The surface this binder covers on a putative bacterial 3-methyladenine DNA glycosylase is assembled from loops, strands and short stretches of helix. It offers mixed chemistry: tyrosine rings and aliphatic side chains, serine hydroxyls, a few charged groups, and glycines that leave the backbone accessible.

The target sequence is: MTLEPLPRDFYAPTADVVAPQLLGHFLLRRIGNEWLGGEIVETEAYLVNDPACHAYVRETPRNAMMWGENGFAYVFRIYGSYFCVNAVTRPRGFAEAVLIRAIEPRLNPQKMKQLREVKKEIELSNGPSKLCLALGISGAQNGLDLVSPDSDLIIARNQERLHFLQNRGEIIRTSRIGLSRAADWPLRWYLGGSKSVSKRGIAHLGPWEMPVSPL

The starting design, a minibinder of 66 residues, is: EDLDFESFDPADFLDLEQFTDEELDDENSPAFKEALKDFEEYYKVSGEEAKKKFKKFLKVLRKKLR

Folding the sequences together gives this model.
Amino acid sequence: MTLEPLPRDFYAPTADVVAPQLLGHFLLRRIGNEWLGGEIVETEAYLVNDPACHAYVRETPRNAMMWGENGFAYVFRIYGSYFCVNAVTRPRGFAEAVLIRAIEPRLNPQKMKQLREVKKEIELSNGPSKLCLALGISGAQNGLDLVSPDSDLIIARNQERLHFLQNRGEIIRTSRIGLSRAADWPLRWYLGGSKSVSKRGIAHLGPWEMPVSPL
Amino acid sequence: EDLDFESFDPADFLDLEQFTDEELDDENSPAFKEALKDFEEYYKVSGEEAKKKFKKFLKVLRKKLR
């Protein structure tokens, strides 16, 4: 089986365009000669004019990857020992990213269970910190090139993506989780029929436009 | 519904990192009130039961940092 990373241009659009397009593709981590991972089923977008974005106020050492070239991984630490993994979007100088919130375990779930002990397999990767534990993703993967075939962390094309999506119900767009600012912005997408989604929400129906800063 | 370690994901509570332990231990602080409000909405709980569960949640979260 040949793994094909999504190309750099896939990440060039704004995070709110890229986030739903990632659904159904594979988030994969290489450890030794083994690949682990599965289909992305839940994502969130964080935009340059977004008060919930890490980079909203300014560039810092913590968020520096968000300001870099599209197609690189941004991994940040929370609560001392947990991590979240993001795909950086838009060209250098625009701090936007897509948070990967959940995957369905597909490749090498027994190795994932060695890295994250669970009683129920459904709890293996149905959350952003959970999937990082299950894939062994830490700060060491911050800045890896998701587009490079030599990278130990990629998002690979799922050749069966359309079939996978058809079997996972509707794509639901809803509010993001755990935010005090811009809490009602509908910048979270998930596959309604996937059991690996971390948290369900009320679908945002109809058009939505992100509030725009002054020119 | 009771908190479960296996179903818990610290990333769902990112805003708590902005507060100190002293702020979150003071029920009268703005930090505690704000964080409790988010916790109440997330778990659909309220009142004194929510406060008790939130304090237990904070202890679990701090334990995982060590």

All structures and binding outcomes here come from computation, not experiment. Each mutant is compared with the template, meaning the best design so far, and every swap is made in the binder. The first template is the starting design, which cannot be placed on the target with confidence.

D9A probably impairs binding, according to the prediction. The swap trades the carboxylate of Asp9, in a binder loop, for a methyl group that carries no charge and makes no hydrogen bonds. Neither version has a reliable position on the target, so no particular contact can be blamed.

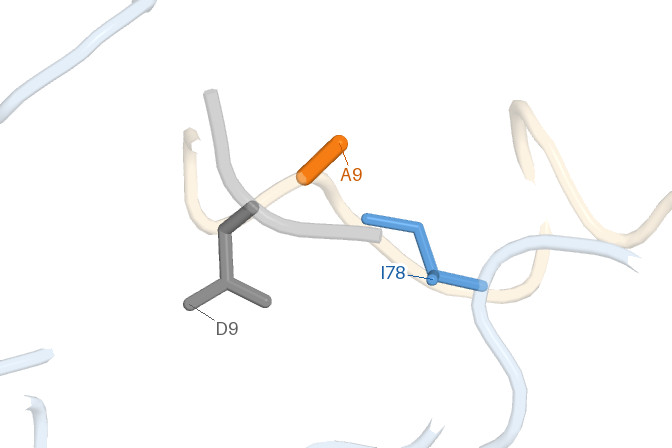
D9A is shown near target Ile78, with the old binder laid onto the new pose, the old side chain gray, the new one orange and the target residue blue. Throughout, dashed lines are the polar contacts of just the one model drawn; the description keeps to bonds found in a majority of the models.

The predicted outcome of D12Q is a loss of binding to the target. In the binder's first helix, Asp12 becomes a longer, neutral amide. The charge may matter, but without a trustworthy pose for either design that remains a guess.

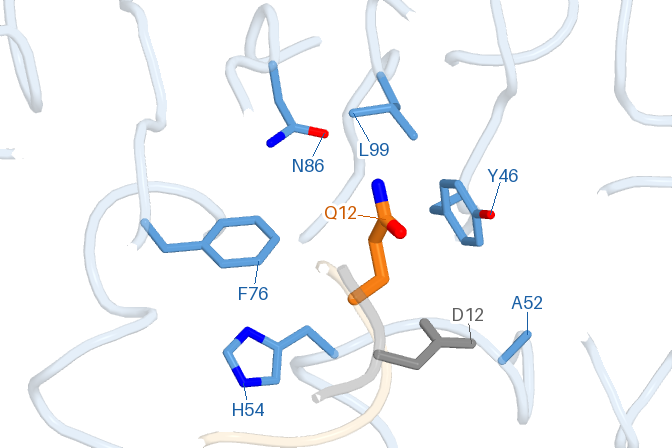
An overlay shows D12Q among target residues including Tyr46, His54 and Phe76.

With L14E/E40K, the modelled hold of the binder on the target loosens. One swap puts an acid in place of hydrophobic Leu14 in the first helix, and the other reverses a charge in the third. There are no dependable contacts to inspect, and the two effects cannot be separated.

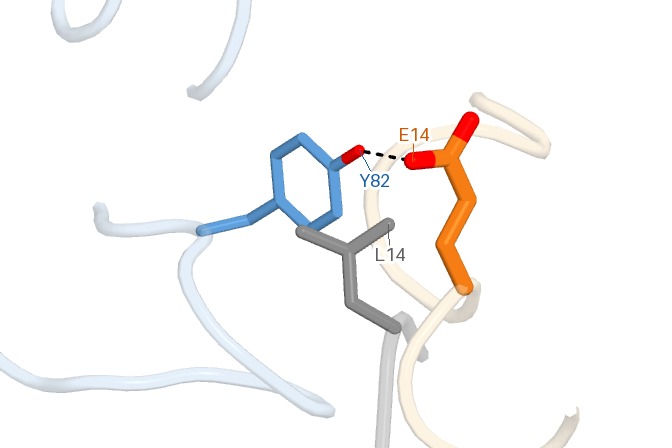
An overlay shows L14E beside target Tyr82.

Computationally, the binder carrying P10H binds less favorably than the template. Proline restricts the backbone and often suits the start of a helix, where binder Pro10 sits. Histidine could alter that local shape, although neither complex is defined well enough to tell.

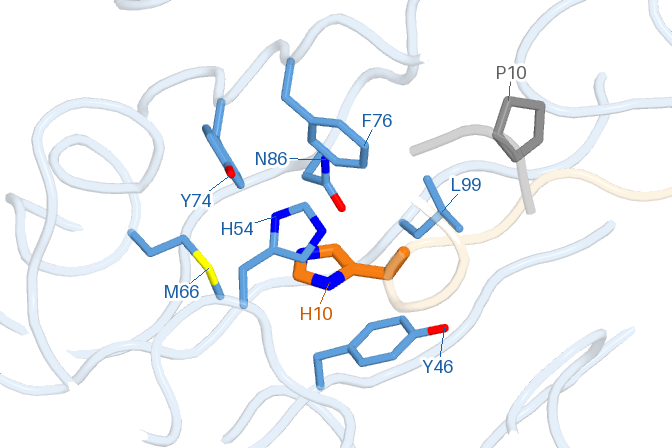
P10H appears in overlay with target residues including His54, Met66 and Tyr74.

D9H/A11F is expected to impair binding. The binder loses the loop's acidic Asp9 and gains a bulky ring at position 11 in the first helix. The result agrees with D9A, but the docking remains uncertain and either swap could be responsible.

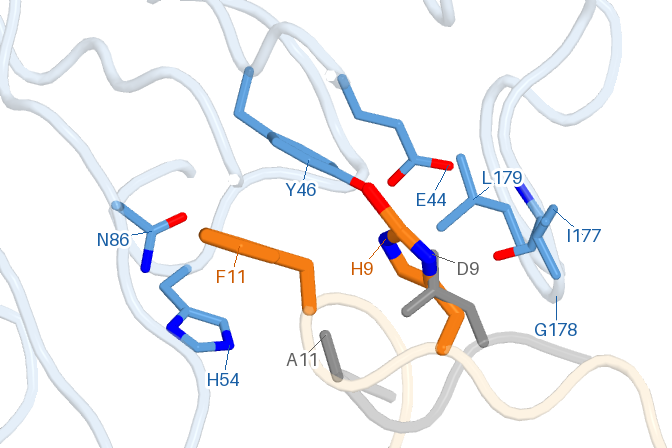
D9H/A11F appears in overlay with target residues including Glu44, Tyr46 and Ile177.

The computed outcome of L14D/Y42W is weaker binding. A short acid replaces leucine in the binder's first helix, while a larger indole replaces the phenol of Tyr42 in its third. With no settled pose before or after, contacts offer no explanation.

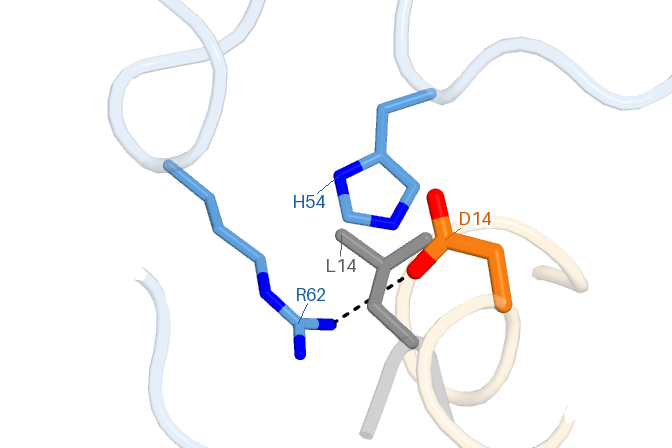
An overlay shows L14D with target His54 and Arg62.

With E6H/A11L, the binder's predicted grip slackens. Its loop gives up the negative charge of Glu6, and its first helix takes on a larger side chain at position 11. Both mutants that enlarge Ala11 fare worse, but each has a second swap and an uncertain pose, so crowding is only a possibility.

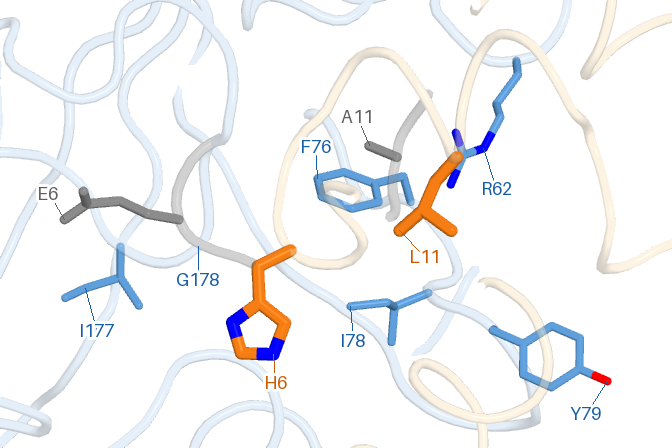
E6H/A11L is drawn in overlay with target residues including Arg62, Tyr79 and Ile177.

The binder carrying S7E compares unfavorably with the template in the calculation. A small hydroxyl side chain gives way to another carboxylate in an already acidic loop. No reliable contacts account for the loss, and the starting design remains the template.

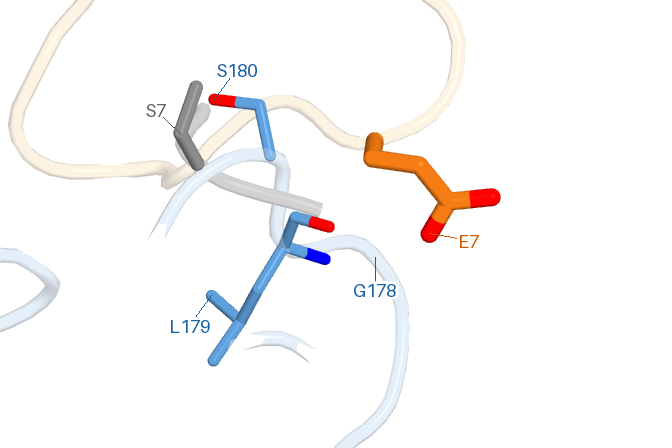
An overlay shows S7E beside target Gly178, Leu179 and Ser180.

L65V is predicted to improve binding greatly. The binder now adopts a well-defined pose, with Val65 in its fourth helix resting against target Tyr79 and Tyr82. Valine is shorter than leucine and branches closer to the backbone, so it may fit these rings more neatly. That is an inference, since there is no reliable view of Leu65 to compare. This mutant becomes the template.

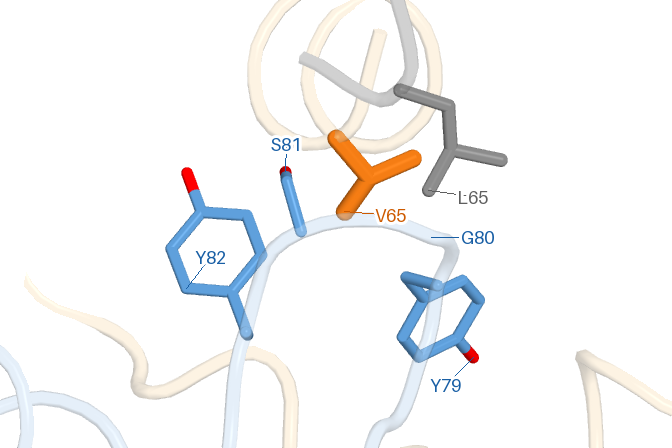
L65V is shown with target Tyr79, Gly80, Ser81 and Tyr82.

The outcome of L61F is a large loss of predicted binding. Binder Leu61, a turn away from Val65 in the fourth helix, only grazes target Tyr79. With phenylalanine there, the binder no longer has a clear placement. Perhaps the rigid ring crowds this corner of the interface or disturbs the binder's own packing.

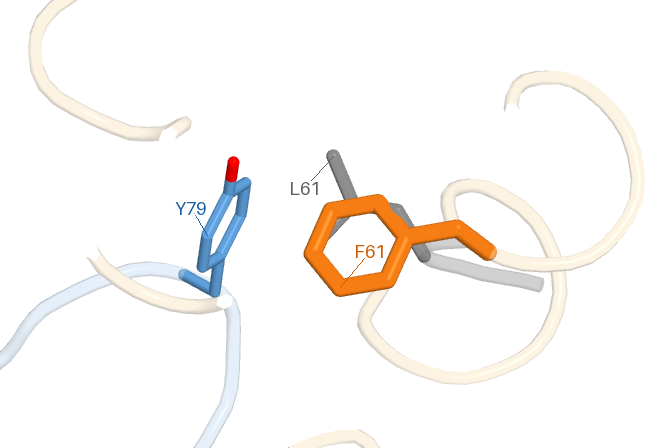
L61F is shown beside target Tyr79.

With D9M, the computed hold on the target loosens sharply. In the template, loop residue Asp9 nestles against target Gly127, Pro128, Ser129 and Lys130, hydrogen bonding to the backbone of the last two and to the Ser129 side chain. This resembles a classic helix cap, in which a carboxylate accepts bonds from exposed amide groups at the start of a helix. Methionine cannot play that part, which plausibly explains why the defined pose disappears.

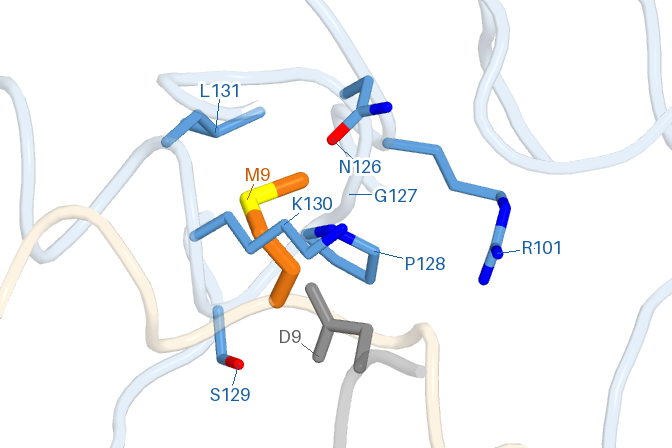
D9M is laid onto the template's pose, with target residues including Gly127, Pro128, Ser129 and Lys130.

Computationally, the binder carrying E17R binds far less favorably than the template. Glu17, in its first helix, lies against target Ile78 and Tyr79, and forms hydrogen bonds with Tyr79 that involve the backbone of each partner. Arginine is longer, oppositely charged and a donor where glutamate is an acceptor. It probably cannot keep this arrangement, and the mutant has no dependable pose.

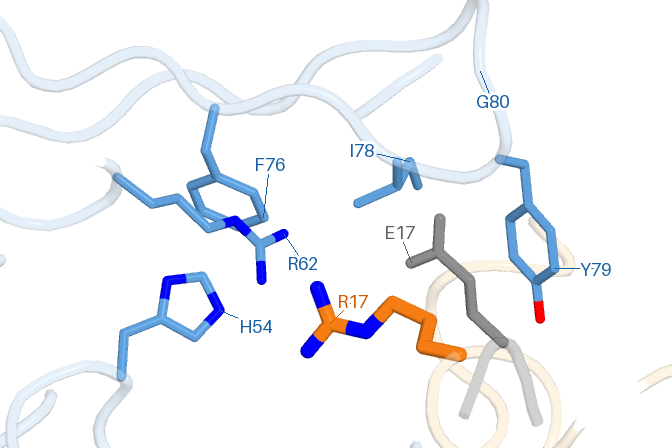
E17R is laid onto the template's pose, with target residues including Arg62, Ile78 and Tyr79.

F8R/L14R probably impairs binding severely, going by the model. Binder Phe8, in the loop, only brushes target Lys130, while Leu14 in the first helix meets target Ile78. Once both are arginines, the placement becomes uncertain. A charge beside isoleucine and a positive group near lysine could each be costly, and this mutant does not distinguish between them.

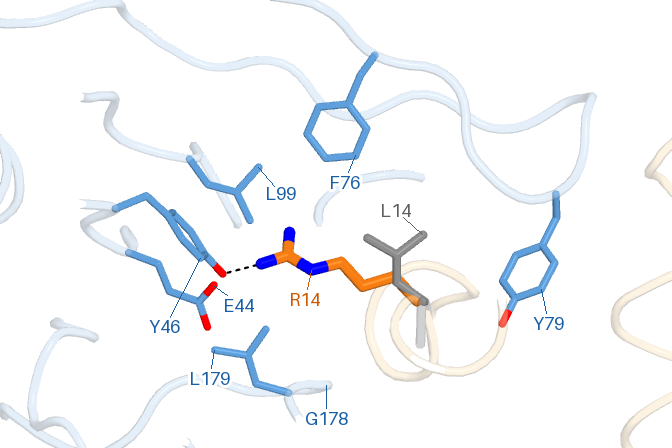
L14R is shown with target residues including Phe76, Tyr79 and Leu179.

The modelled outcome of Y42N is a steep loss of binding. From the binder's third helix, Tyr42 leans on target Ile177 and Lys199, and its backbone hydrogen bonds to that lysine. Asn42 hardly reaches Lys199, and the pose shifts. Binder Pro10 and Phe13 lose contacts with target Tyr79, and binder Leu14 leaves target Ile78. New contacts, from binder Glu6 to target Arg116 and Val118 and from binder Leu16 to target Tyr79, do not compensate. The tyrosine ring seems to help seat the whole binder.

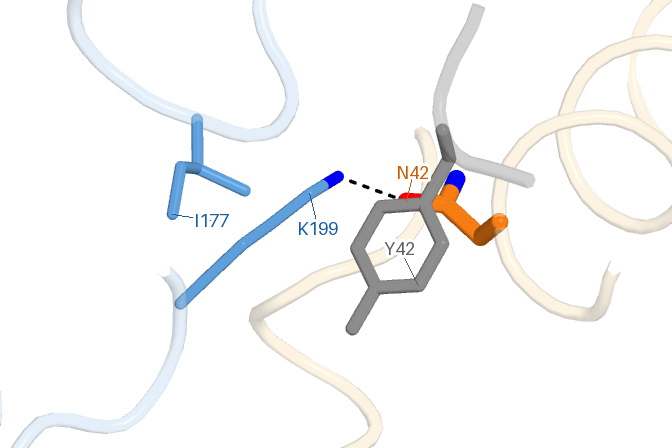
Y42N is shown with target Ile177 and Lys199.

With D15N/E17Y, the predicted hold becomes much looser. Both swaps lie in the first helix. Binder Asp15 hydrogen bonds to the backbone and side chain of target Ser180, whereas Asn15 merely skims Gly178 and Ser180. Binder Tyr17 gives up the glutamate's bonds to target Tyr79, instead lying against target His54, Phe76 and Ile78 and bonding through its backbone to Arg62. The binder moves: its Leu61 gains contact with target Tyr79, but its Tyr42 leaves target Lys199 and its Lys64 loses a backbone bond to target Tyr82. The loss cannot be assigned to either swap alone.

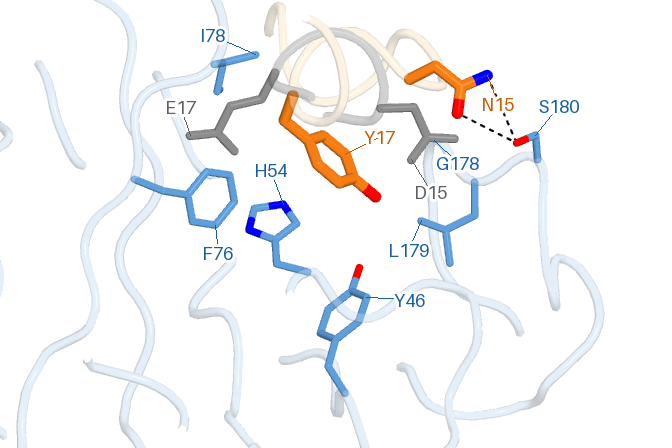
D15N/E17Y appears in overlay with target residues including His54, Phe76, Ile78 and Ser180.

The binder carrying F8D falls far behind the template in computed binding, and its pose becomes unreliable. The faint contact between loop residue Phe8 and target Lys130 does not explain so large an effect. Since the mutant containing F8R also fares badly, the ring may help organize the binder around its neighboring Asp9.

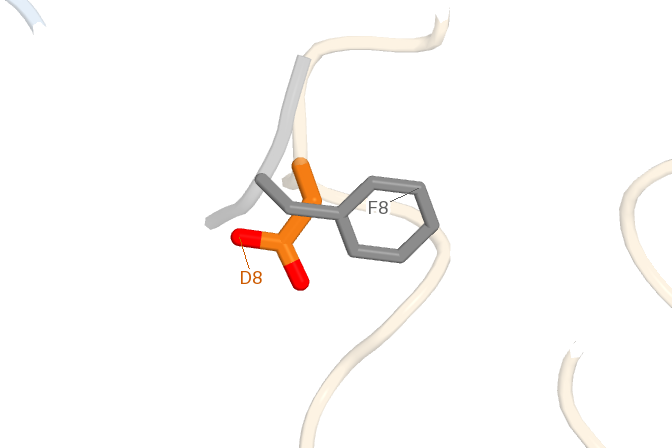
F8D is shown with no target residue close enough to be drawn.

D38I is expected to improve binding. Asp38, in the binder's third helix, has no persistent contact with the target, whereas Ile38 settles against target Gly178 and Ser180. Binder Glu34 also comes to rest on Ser180. A branched hydrophobic side chain can cover this loop without the cost of stripping water from a charge, which may account for the gain. The template now carries D38I/L65V.

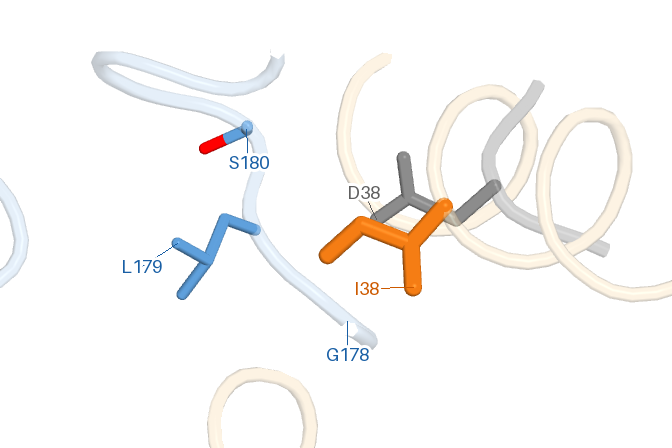
D38I is shown with target Gly178, Leu179 and Ser180.

The predicted outcome of L14A/D15N is a gain in binding. In the binder's first helix, Ala14 keeps the leucine's contact with target Ile78 despite being smaller. In this template, binder Asp15 only lightly touches target Gly178, Leu179 and Ser180, while Asn15 hydrogen bonds to the Gly178 backbone. An amide can donate a bond to a backbone carbonyl, as a carboxylate cannot, but neither swap is tested alone. D15N also appears in a much poorer mutant, with a different partner and template, so the credit belongs to the pair. Both swaps are kept.

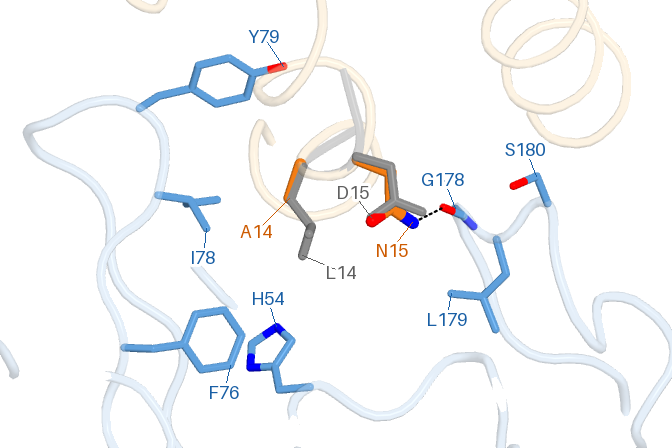
L14A/D15N is shown with target residues including Ile78, Gly178 and Ser180.

The best design overall carries L14A/D15N/D38I/L65V. It has a confidently modelled interface and is predicted to bind far better than the start.

Its sequence is: EDLDFESFDPADFANLEQFTDEELDDENSPAFKEALKIFEEYYKVSGEEAKKKFKKFLKVLRKKVR

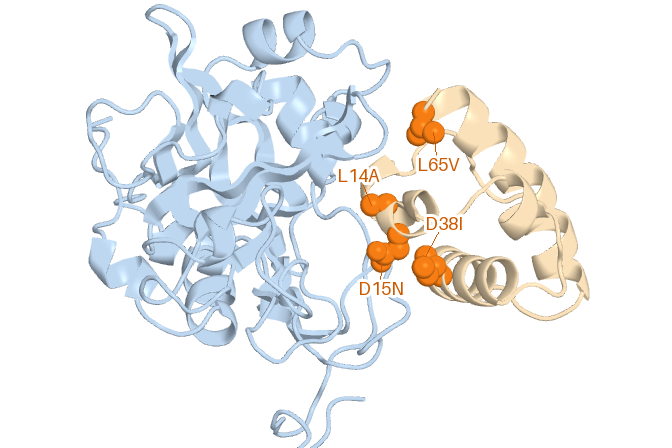
The whole final complex is shown with the target pale blue, the binder pale orange and the L14A/D15N/D38I/L65V side chains as orange spheres.

The predictions favor a binder that engages three parts of this surface. At the target helix beginning around Pro128, they favor a short carboxylate at binder position 9, bonded to target Ser129 and Lys130. Nearby, binder Ala11 rests on target Pro128, and binder Asp12 forms a salt bridge with target Arg101.

Around target Ile78, Tyr79 and Tyr82, they favor compact nonpolar side chains on the binder: Val65 most clearly, along with Pro10 and Ala14. Binder Glu17 adds packing and hydrogen bonds at target Tyr79, and the backbones of binder Phe13 and Lys64 bond to the two tyrosines.

Along the target loop from Ile177 to Ser180, they favor hydrophobic isoleucine at binder position 38 and tyrosine at 42, which also reaches target Lys199. Polar partners complete this patch, with binder Glu34 bonding to target Ser180 and binder Asn15, introduced together with Ala14, bonding to target Gly178.

The predictions disfavor removing the binder's acids at 9 and 12, reversing the charge at 17, replacing Phe8 with a charged residue, shrinking Tyr42 to asparagine or enlarging Leu61 to phenylalanine. Glutamate at 7 and histidine at 10 also fare worse. Charge at 14 and bulk at 11 look unpromising too, though that evidence comes only from paired swaps.